# Reading the interface between a nanobody and a Robiginitalea sorting domain

The target is a secretion system C-terminal sorting domain-containing protein from Robiginitalea, possibly just one domain of it. The binder is a 119-residue nanobody (VHH).

Target sequence: MKQIYLLLFFMGTFGLAAQQTDAVAGSGEARIRLHPNPATANVVYIESDSAAPKTVRVYDLFGKVVLERRLSGDALAIDLLVPGVYMVRVEQKGRYATKKLVVR

Starting nanobody: QVQLAETGGGLVQPGGARTLSCAASESISRFIAIGWYRQAPGKPRELVAEIFFAGKKIYGDSLKGRFTISRDNAANTVNLQMNNLAPEDTALYYCNAKELTDDDIERYWGQGTQVTVSS

Structure prediction before any mutation:
């Protein structure tokens, strides 16, 4: 699936061109690793290619922010999170990354 | 495959208003979140607004109050009302949708629509 935006135009569309997505590198997105995932302890690590501070927001699947931290290192304490599935948004140097976090 | 098409961009005078619309090729009910980012020349891309499946809205830190996101399920669109526009709002505005999959969160981007606020 991972194809780029081959046909700019919808316009040709009346038939919409398939837009590819993600995985490899989105425009404006940071590359990060979130581990361990699933998380079974009270800490996960958010690693990136930069030492710059990260702003981390963790959302439940309904959009509620359940944890918000600014990190100068990689460790995020998650002891307040109940088991479940979360969306983690990381902002670093004006770039964003989004990852699924599974807490057990 | 998911396609996102932005409309509503263009030139606007300072203090003016504009509504952007994002049409999705798939039902927007597929997405855990859908919304808008923007990028001005030479600046990083930033969150403008996002609406979650259950209706919760979030806004970028500096934009709350002037911009309103809404979802139109019948039209299958997500709209951004922008009021009191200023030159610093000049940017390429992108629709972004997020889908929960078994492995991760899949992200889809539109091509963007330019909003230019004349000085």
């Amino acid at each position: 699936m991972k194809q780029i935006y081959l046909l700019l135009f919808f316009m040709g569309t009346f038939g919409l061109a398939a837009q590819q997505t993600d995985a490899v590198a989105g425009s404006g997105e940071a590359r990060i690793r979130l581990h361990p995932n699933p998380a079974t302890a009270n800490v996960v690590y958010i690693e990136s290619d930069s030492a710059a501070p990260k702003t981390v927001r963790v959302y439940d699947l309904f959009g509620k922010v359940v944890l918000e931290r600014r990190l100068s290192g990689d460790a995020l304490a998650i002891d307040l999170l109940v088991p479940g599935v979360y969306m983690v948004r990381v902002e670093q140097k004006g770039r964003y990354a989004t990852k699924k976090l599974v807490v057990r | 495959q998911v396609q996102l098409a932005e409309t509503g961009g263009g030139l606007v005078q300072p203090g003016g208003a504009r509504t952007l619309s994002c049409a999705a090729s798939e039902s927007i009910s597929r997405f855990i979140a859908i919304g808008w980012y923007r990028q001005a020349p030479g600046k990083p891309r930033e969150l403008v607004a996002e609406i979650f499946f259950a209706g919760k809205k979030i806004y970028g830190d500096s934009l709350k109050g002037r911009f309103t996101i809404s979802r139109d399920n019948a039209a299958n669109t997500v709209n951004l009302q922008m009021n009191n526009l200023a030159p610093e709002d000049t940017a390429l505005y992108y629709c972004n949708a997020k889908e929960l999959t078994d492995d991760d969160i899949e992200r889809y981007w539109g091509q963007g629509t330019q909003v230019t606020v004349s000085s």

The site spans strands carrying the target's Y59, M87, R89 and Y96 through K100, plus loops that include S27 to E29 and L61 to K64. At the start, the nanobody's CDR2 lies near the F62 loop, CDR3 runs along T98 to K100, and framework residues reach S27, E29, G94 and Y96. Numbering is sequential along each chain and follows no antibody scheme.

All structures and outcomes here are computed predictions that have not been tested experimentally. Each design is compared with the parent sequence, meaning the best one so far, and every change is on the binder.

## 1. F52→I and D104→I

Binding-wise, the variant with F52→I and D104→I is predicted to be severely impaired. In the parent, F52 in CDR2 packs against the target's Y59, F62, G63 and M87. D104 in CDR3 forms a salt bridge with the target's K99 and a hydrogen bond to the K100 backbone.

Isoleucine offers neither a broad ring nor a charge, so either change could be responsible. The variant has no reliable pose to inspect, and the parent stays.

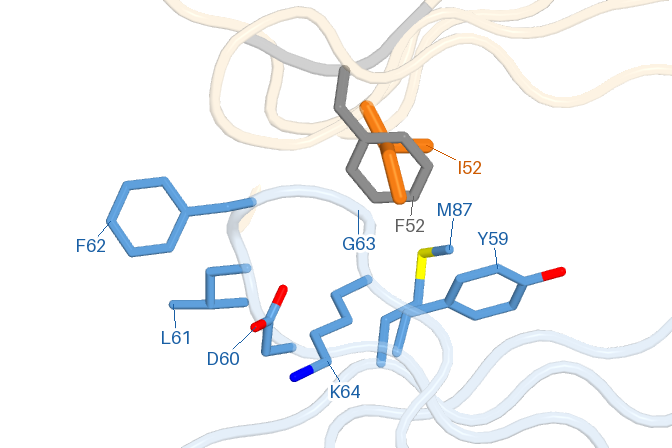
F52→I overlaid on the earlier pose near Y59, F62, G63 and M87, with the old side chain gray, the new one orange and target residues blue. Only one of the repeated predictions is pictured each time, with dashes for its possible hydrogen bonds; the text goes by what most predictions agree on, which may be fewer bonds.

## 2. A54→G and T101→D

It is through A54→G and T101→D that the binder is modified, and its predicted affinity falls sharply. A54 in CDR2 rests on the target's F62, while T101 in CDR3 hydrogen bonds to the target's K100 through its backbone.

Glycine removes a methyl group and adds flexibility, and aspartate adds charge to an already acidic loop. With no dependable pose, the cause stays open. Neither change is kept.

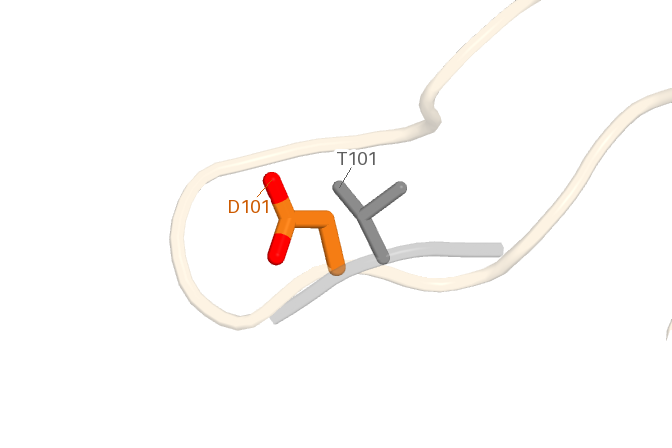
T101→D, with no target residue close enough to be drawn.

## 3. R107→S

Logged R107→S. Predicted affinity for the target: improved. R107 in CDR3 packs against the target's E29, forms a salt bridge with it and hydrogen bonds to the T98 backbone. Serine only grazes E29.

Those losses don't explain a gain. Perhaps holding a long, flexible arginine in place costs more than its contacts return. R107→S enters the parent sequence.

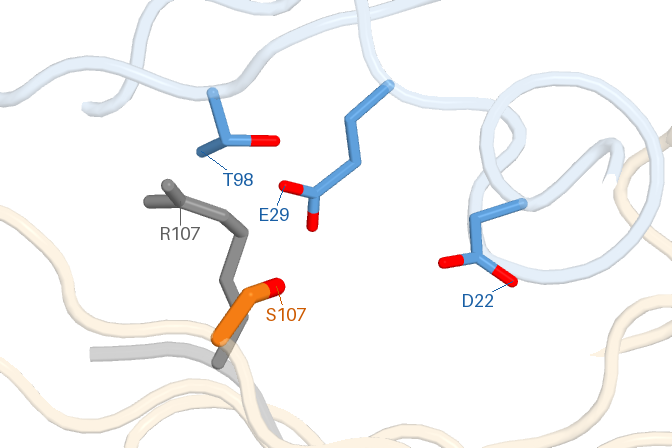
R107→S beside the target's D22, E29 and T98.

## 4. K56→R

In binding terms, the K56→R variant is predicted to be essentially unchanged. K56 in CDR2 lies against the target's F62 and G63, and arginine extends that contact to K64. The pose shifts, and the binder's Y37 loses a hydrogen bond to the target's R89.

Both side chains are long and positive, which may be why they are about interchangeable here. K56 stays.

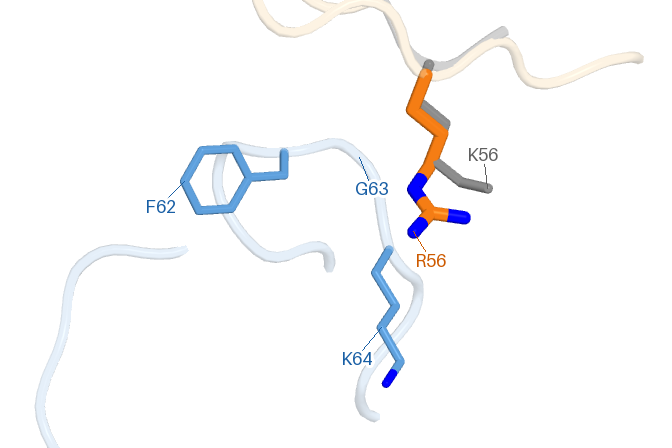
K56→R beside the target's F62, G63 and K64.

## 5. F53→W and L100→W

The binder takes on F53→W and L100→W, and its modelled affinity drops steeply. Position 53 in CDR2 has no steady target contact with either ring. In CDR3, L100 packs against the target's K100, and tryptophan reaches L61 and V85 as well.

However, the pose moves and the binder's Y37 loses its hydrogen bond to R89. The added bulk may displace the nanobody, though neither tryptophan is tested alone. Both are dropped.

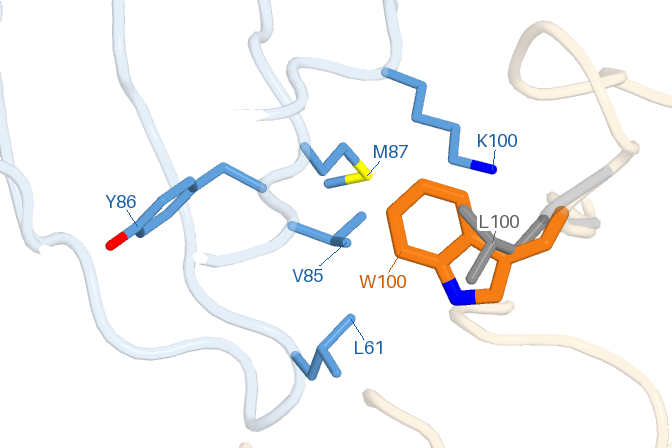
L100→W near the target's L61, V85 and K100.

## 6. L100→I and D104→G

Logged L100→I with D104→G. Expected affinity: much worse. Isoleucine preserves the packing against the target's K100. Glycine gives up D104's packing and salt bridge with K99 and its hydrogen bond to the K100 backbone, leaving only a faint touch.

The contacts point toward position 104, although isoleucine's branching could also disturb CDR3. The parent stands.

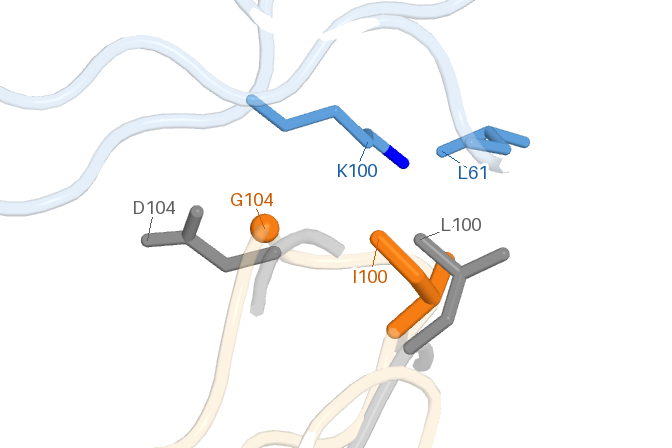
L100→I and D104→G near the target's L61 and K100, with the old binder overlaid on the new pose.

## 7. F52→R

For binding, F52→R is predicted to be a major setback. The ring that covers the target's Y59, F62, G63 and M87 is gone, and no trustworthy pose emerges.

This time position 52 changes alone. The likely problem is a positive charge on a largely nonpolar patch, with the target's R89 nearby. F52 is retained.

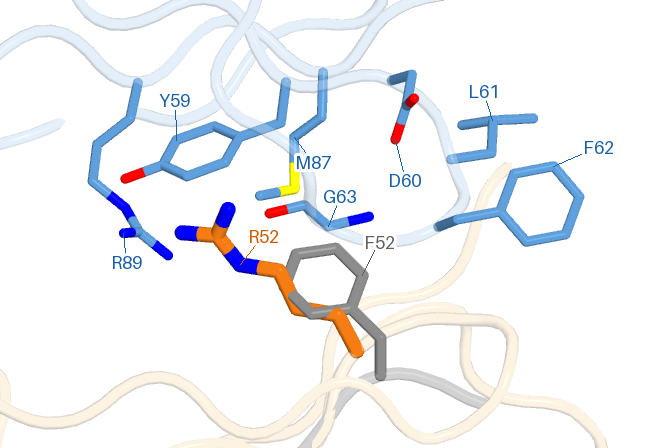
F52→R overlaid on the earlier pose near the target's Y59, F62, M87 and R89.

## 8. K98→N and S107→Q

With K98→N and S107→Q in CDR3, the binder's predicted affinity rises. K98 packs against the target's M87 and T98 but puts a positive charge close to R89. Asparagine removes that charge and hydrogen bonds to T98. Where S107 hardly reaches E29, glutamine hydrogen bonds to T98 and the Y96 backbone.

The pose shifts, and the binder's R45 picks up a hydrogen bond to S27 and packing on G28. Less repulsion and new polar contacts could both help, so the pair shares the credit and is carried forward.

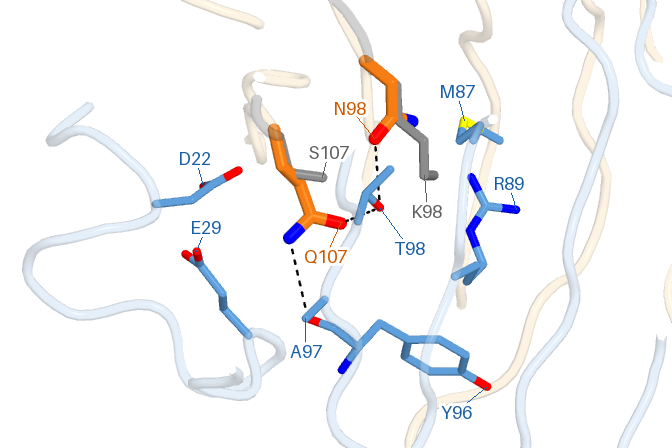
K98→N and S107→Q near the target's R89, Y96 and T98, with the old binder overlaid on the new pose.

## 9. D102→N

Logged D102→N. Computed affinity: maintained. This CDR3 position hydrogen bonds to the target's K100 through its backbone, which asparagine does equally well, so the charge seems dispensable.

The binder's R45 loses its hydrogen bond to S27 and its packing on G28 without evident cost. The parent keeps D102.

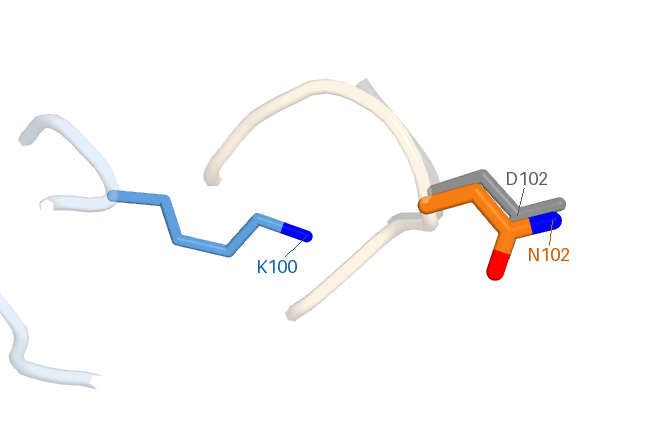
D102→N beside the target's K100, with the old binder overlaid on the new pose.

## 10. E50→Q

Binding-wise, the E50→Q variant is predicted to be impaired. E50 in CDR2 forms a salt bridge with the target's R89, which glutamine reduces to a neutral hydrogen bond. The binder's R45 also loses its hydrogen bond to S27.

Since glutamine is almost the same shape as glutamate, the missing charge is the likeliest cause. E50 stays.

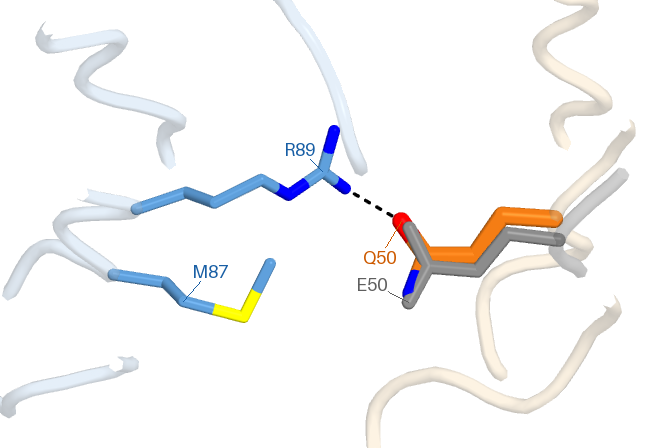
E50→Q beside the target's M87 and R89.

## 11. D102→Q and D104→F

The changes are D102→Q and D104→F, and modelled affinity falls. Q102 keeps the backbone hydrogen bond to the target's K100. F104 loses the aspartate's hold on K99 and the K100 backbone, and just brushes K100. The binder's N98 also loses its hydrogen bond to T98.

Position 102 has already tolerated a neutral amide, which makes F104 the stronger suspect. Neither change is adopted.

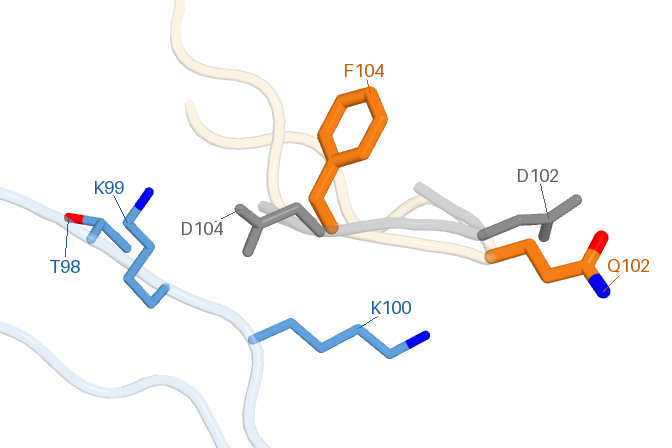
D102→Q and D104→F near the target's T98, K99 and K100.

## 12. I32→L and F52→W

Logged I32→L and F52→W. Predicted affinity: improved. In CDR1, I32 contacts the target's L61, and leucine adds M87. W52 keeps the phenylalanine's contacts with Y59, F62, G63 and M87 and adds L61.

Elsewhere, the binder's N98 gains packing on M87, while I105 loses its packing on T98 and Q107 its hydrogen bond to that residue. Fuller coverage of the hydrophobic patch plausibly outweighs those losses, though the two changes can't be separated. Both join the parent sequence.

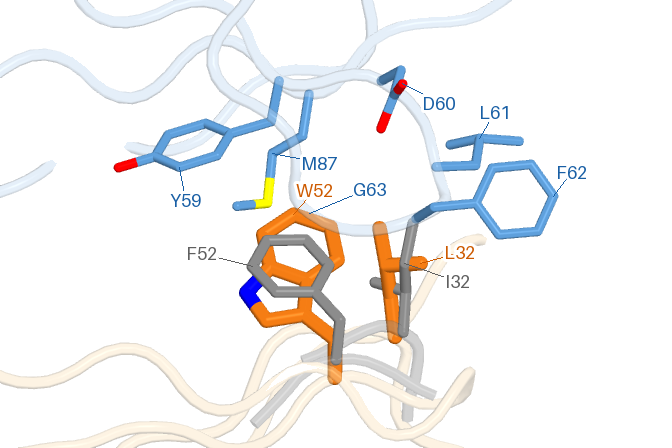
I32→L and F52→W near the target's Y59, L61, F62 and M87.

## 13. D104→Y

On binding, the D104→Y variant is predicted to fare worse. Tyrosine makes only glancing contact with the target's K100, losing the K99 salt bridge and packing along with the hydrogen bond to the K100 backbone. The binder's N98 also lets go of T98, and new packing by P44, K56 and I105 apparently fails to compensate.

This isolated change supports what the pairs suggest: a small acid suits these target lysines. D104 remains.

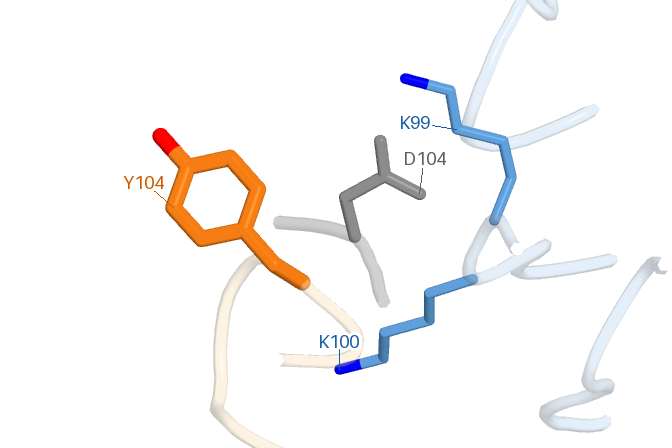
D104→Y beside the target's K99 and K100.

## 14. E50→L and N98→Y

The binder is modified through E50→L and N98→Y, and its expected affinity falls a long way. Leucine scarcely meets the target's R89, so the salt bridge disappears. Y98 still packs against M87 and T98 but lacks asparagine's hydrogen bond. The binder's R45 also loses its backbone hydrogen bond to Y96.

Removing the charge at 50 is already unfavorable in design 10. The larger drop here could reflect leucine's inability to hydrogen bond, tyrosine's bulk or both. The parent is unchanged.

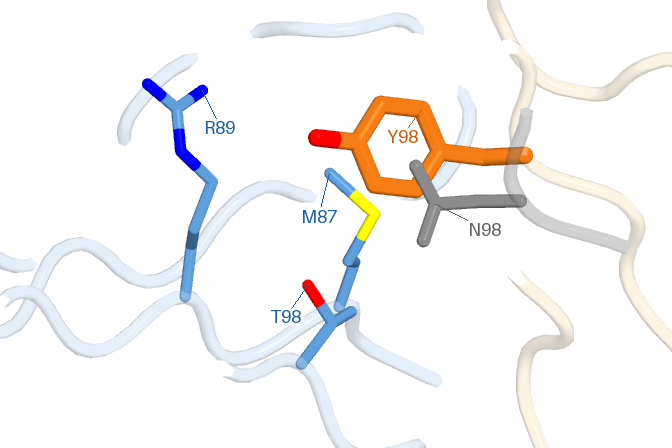
N98→Y near the target's M87, R89 and T98.

## 15. I58→P and D104→Y

Logged I58→P and D104→Y. Modelled affinity: greatly worsened. I58 in CDR2 only skims the target's Y59 and G63, D104 holds K99 and K100, and the variant yields no reliable pose.

D104→Y alone does less damage to this same parent, so proline probably adds to it, perhaps by distorting the CDR2 backbone. Both changes are discarded.

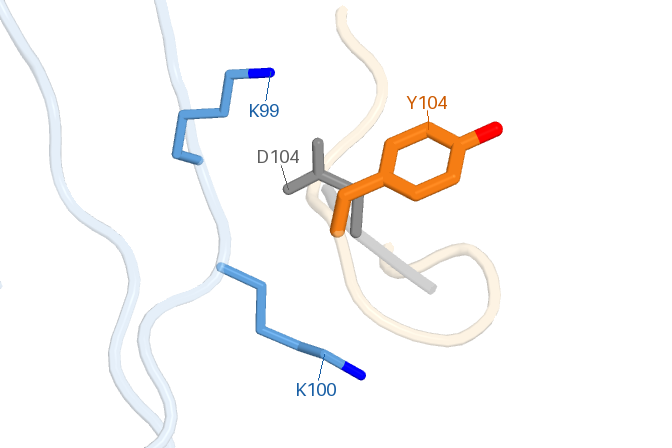
D104→Y overlaid on the earlier pose beside the target's K99 and K100.

## 16. L32→V and I58→V

Binding is predicted to weaken in the variant with L32→V and I58→V. V32 barely reaches the target's L61 and M87, where leucine packs properly, and V58 keeps only a light touch on G63.

The pose shifts: the binder's L100 leaves L61 and N98 leaves T98, while I105 and Q107 gain contact with T98. Thinner hydrophobic packing is a reasonable explanation, though neither valine is isolated. The parent is retained.

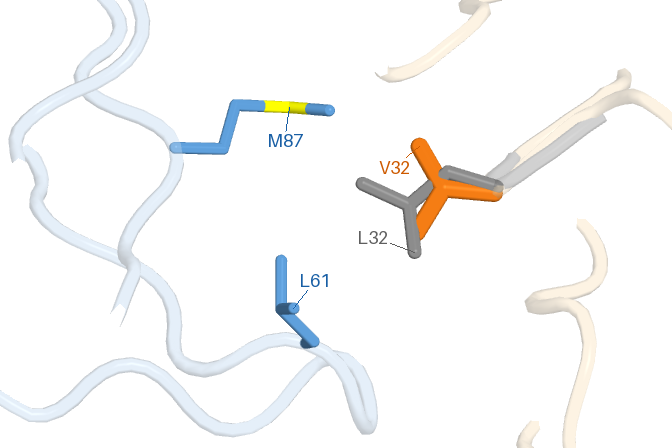
L32→V near the target's L61 and M87, with the old binder overlaid on the new pose.

## 17. T101→S

It is T101→S that modifies the binder, and its predicted affinity holds steady. Serine preserves the backbone hydrogen bond to the target's K100, so threonine's methyl group seems to matter little. T101 stays.

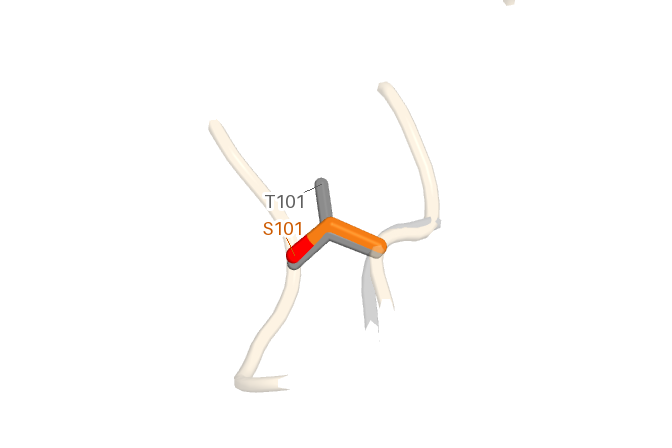
T101→S, with no target residue near enough to be shown.

## What the predictions favor for this target

The best sequence is design 12, which carries I32→L, F52→W, K98→N and R107→Q, the last by way of serine. It is predicted to bind far better than the start, with a confidently modelled interface.

Final nanobody: QVQLAETGGGLVQPGGARTLSCAASESISRFLAIGWYRQAPGKPRELVAEIWFAGKKIYGDSLKGRFTISRDNAANTVNLQMNNLAPEDTALYYCNANELTDDDIEQYWGQGTQVTVSS

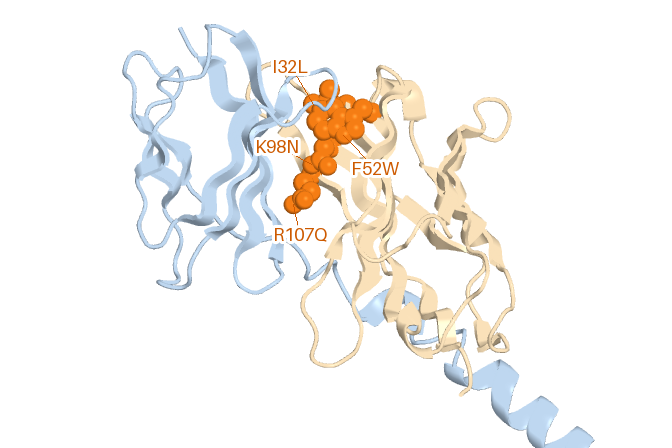
The final complex, with the target pale blue, the binder pale orange and side chains that differ from the start as orange spheres.

The predictions favor hydrophobic coverage of the target's Y59, L61, F62 and M87, supplied by a large aromatic at binder position 52 and leucine at 32. They also favor well-placed acids, with the binder's E50 facing R89 and D104 facing K99. Neutral amides at 98 and 107 work as a pair, hydrogen bonding to the target's T98 and Y96 backbone.

The binder's 101 and 102 hold K100 through their backbones and tolerate serine and asparagine respectively, while 56 accepts lysine or arginine. Framework residues Y37, R45 and W109 complete the modelled interface.

The clearest things to avoid are arginine at 52 and loss of the acid at 50 or 104. Proline at 58, extra bulk at 53 and 100, valines at 32 and 58, and glycine at 54 with aspartate at 101 are also disfavored, though only as parts of paired changes.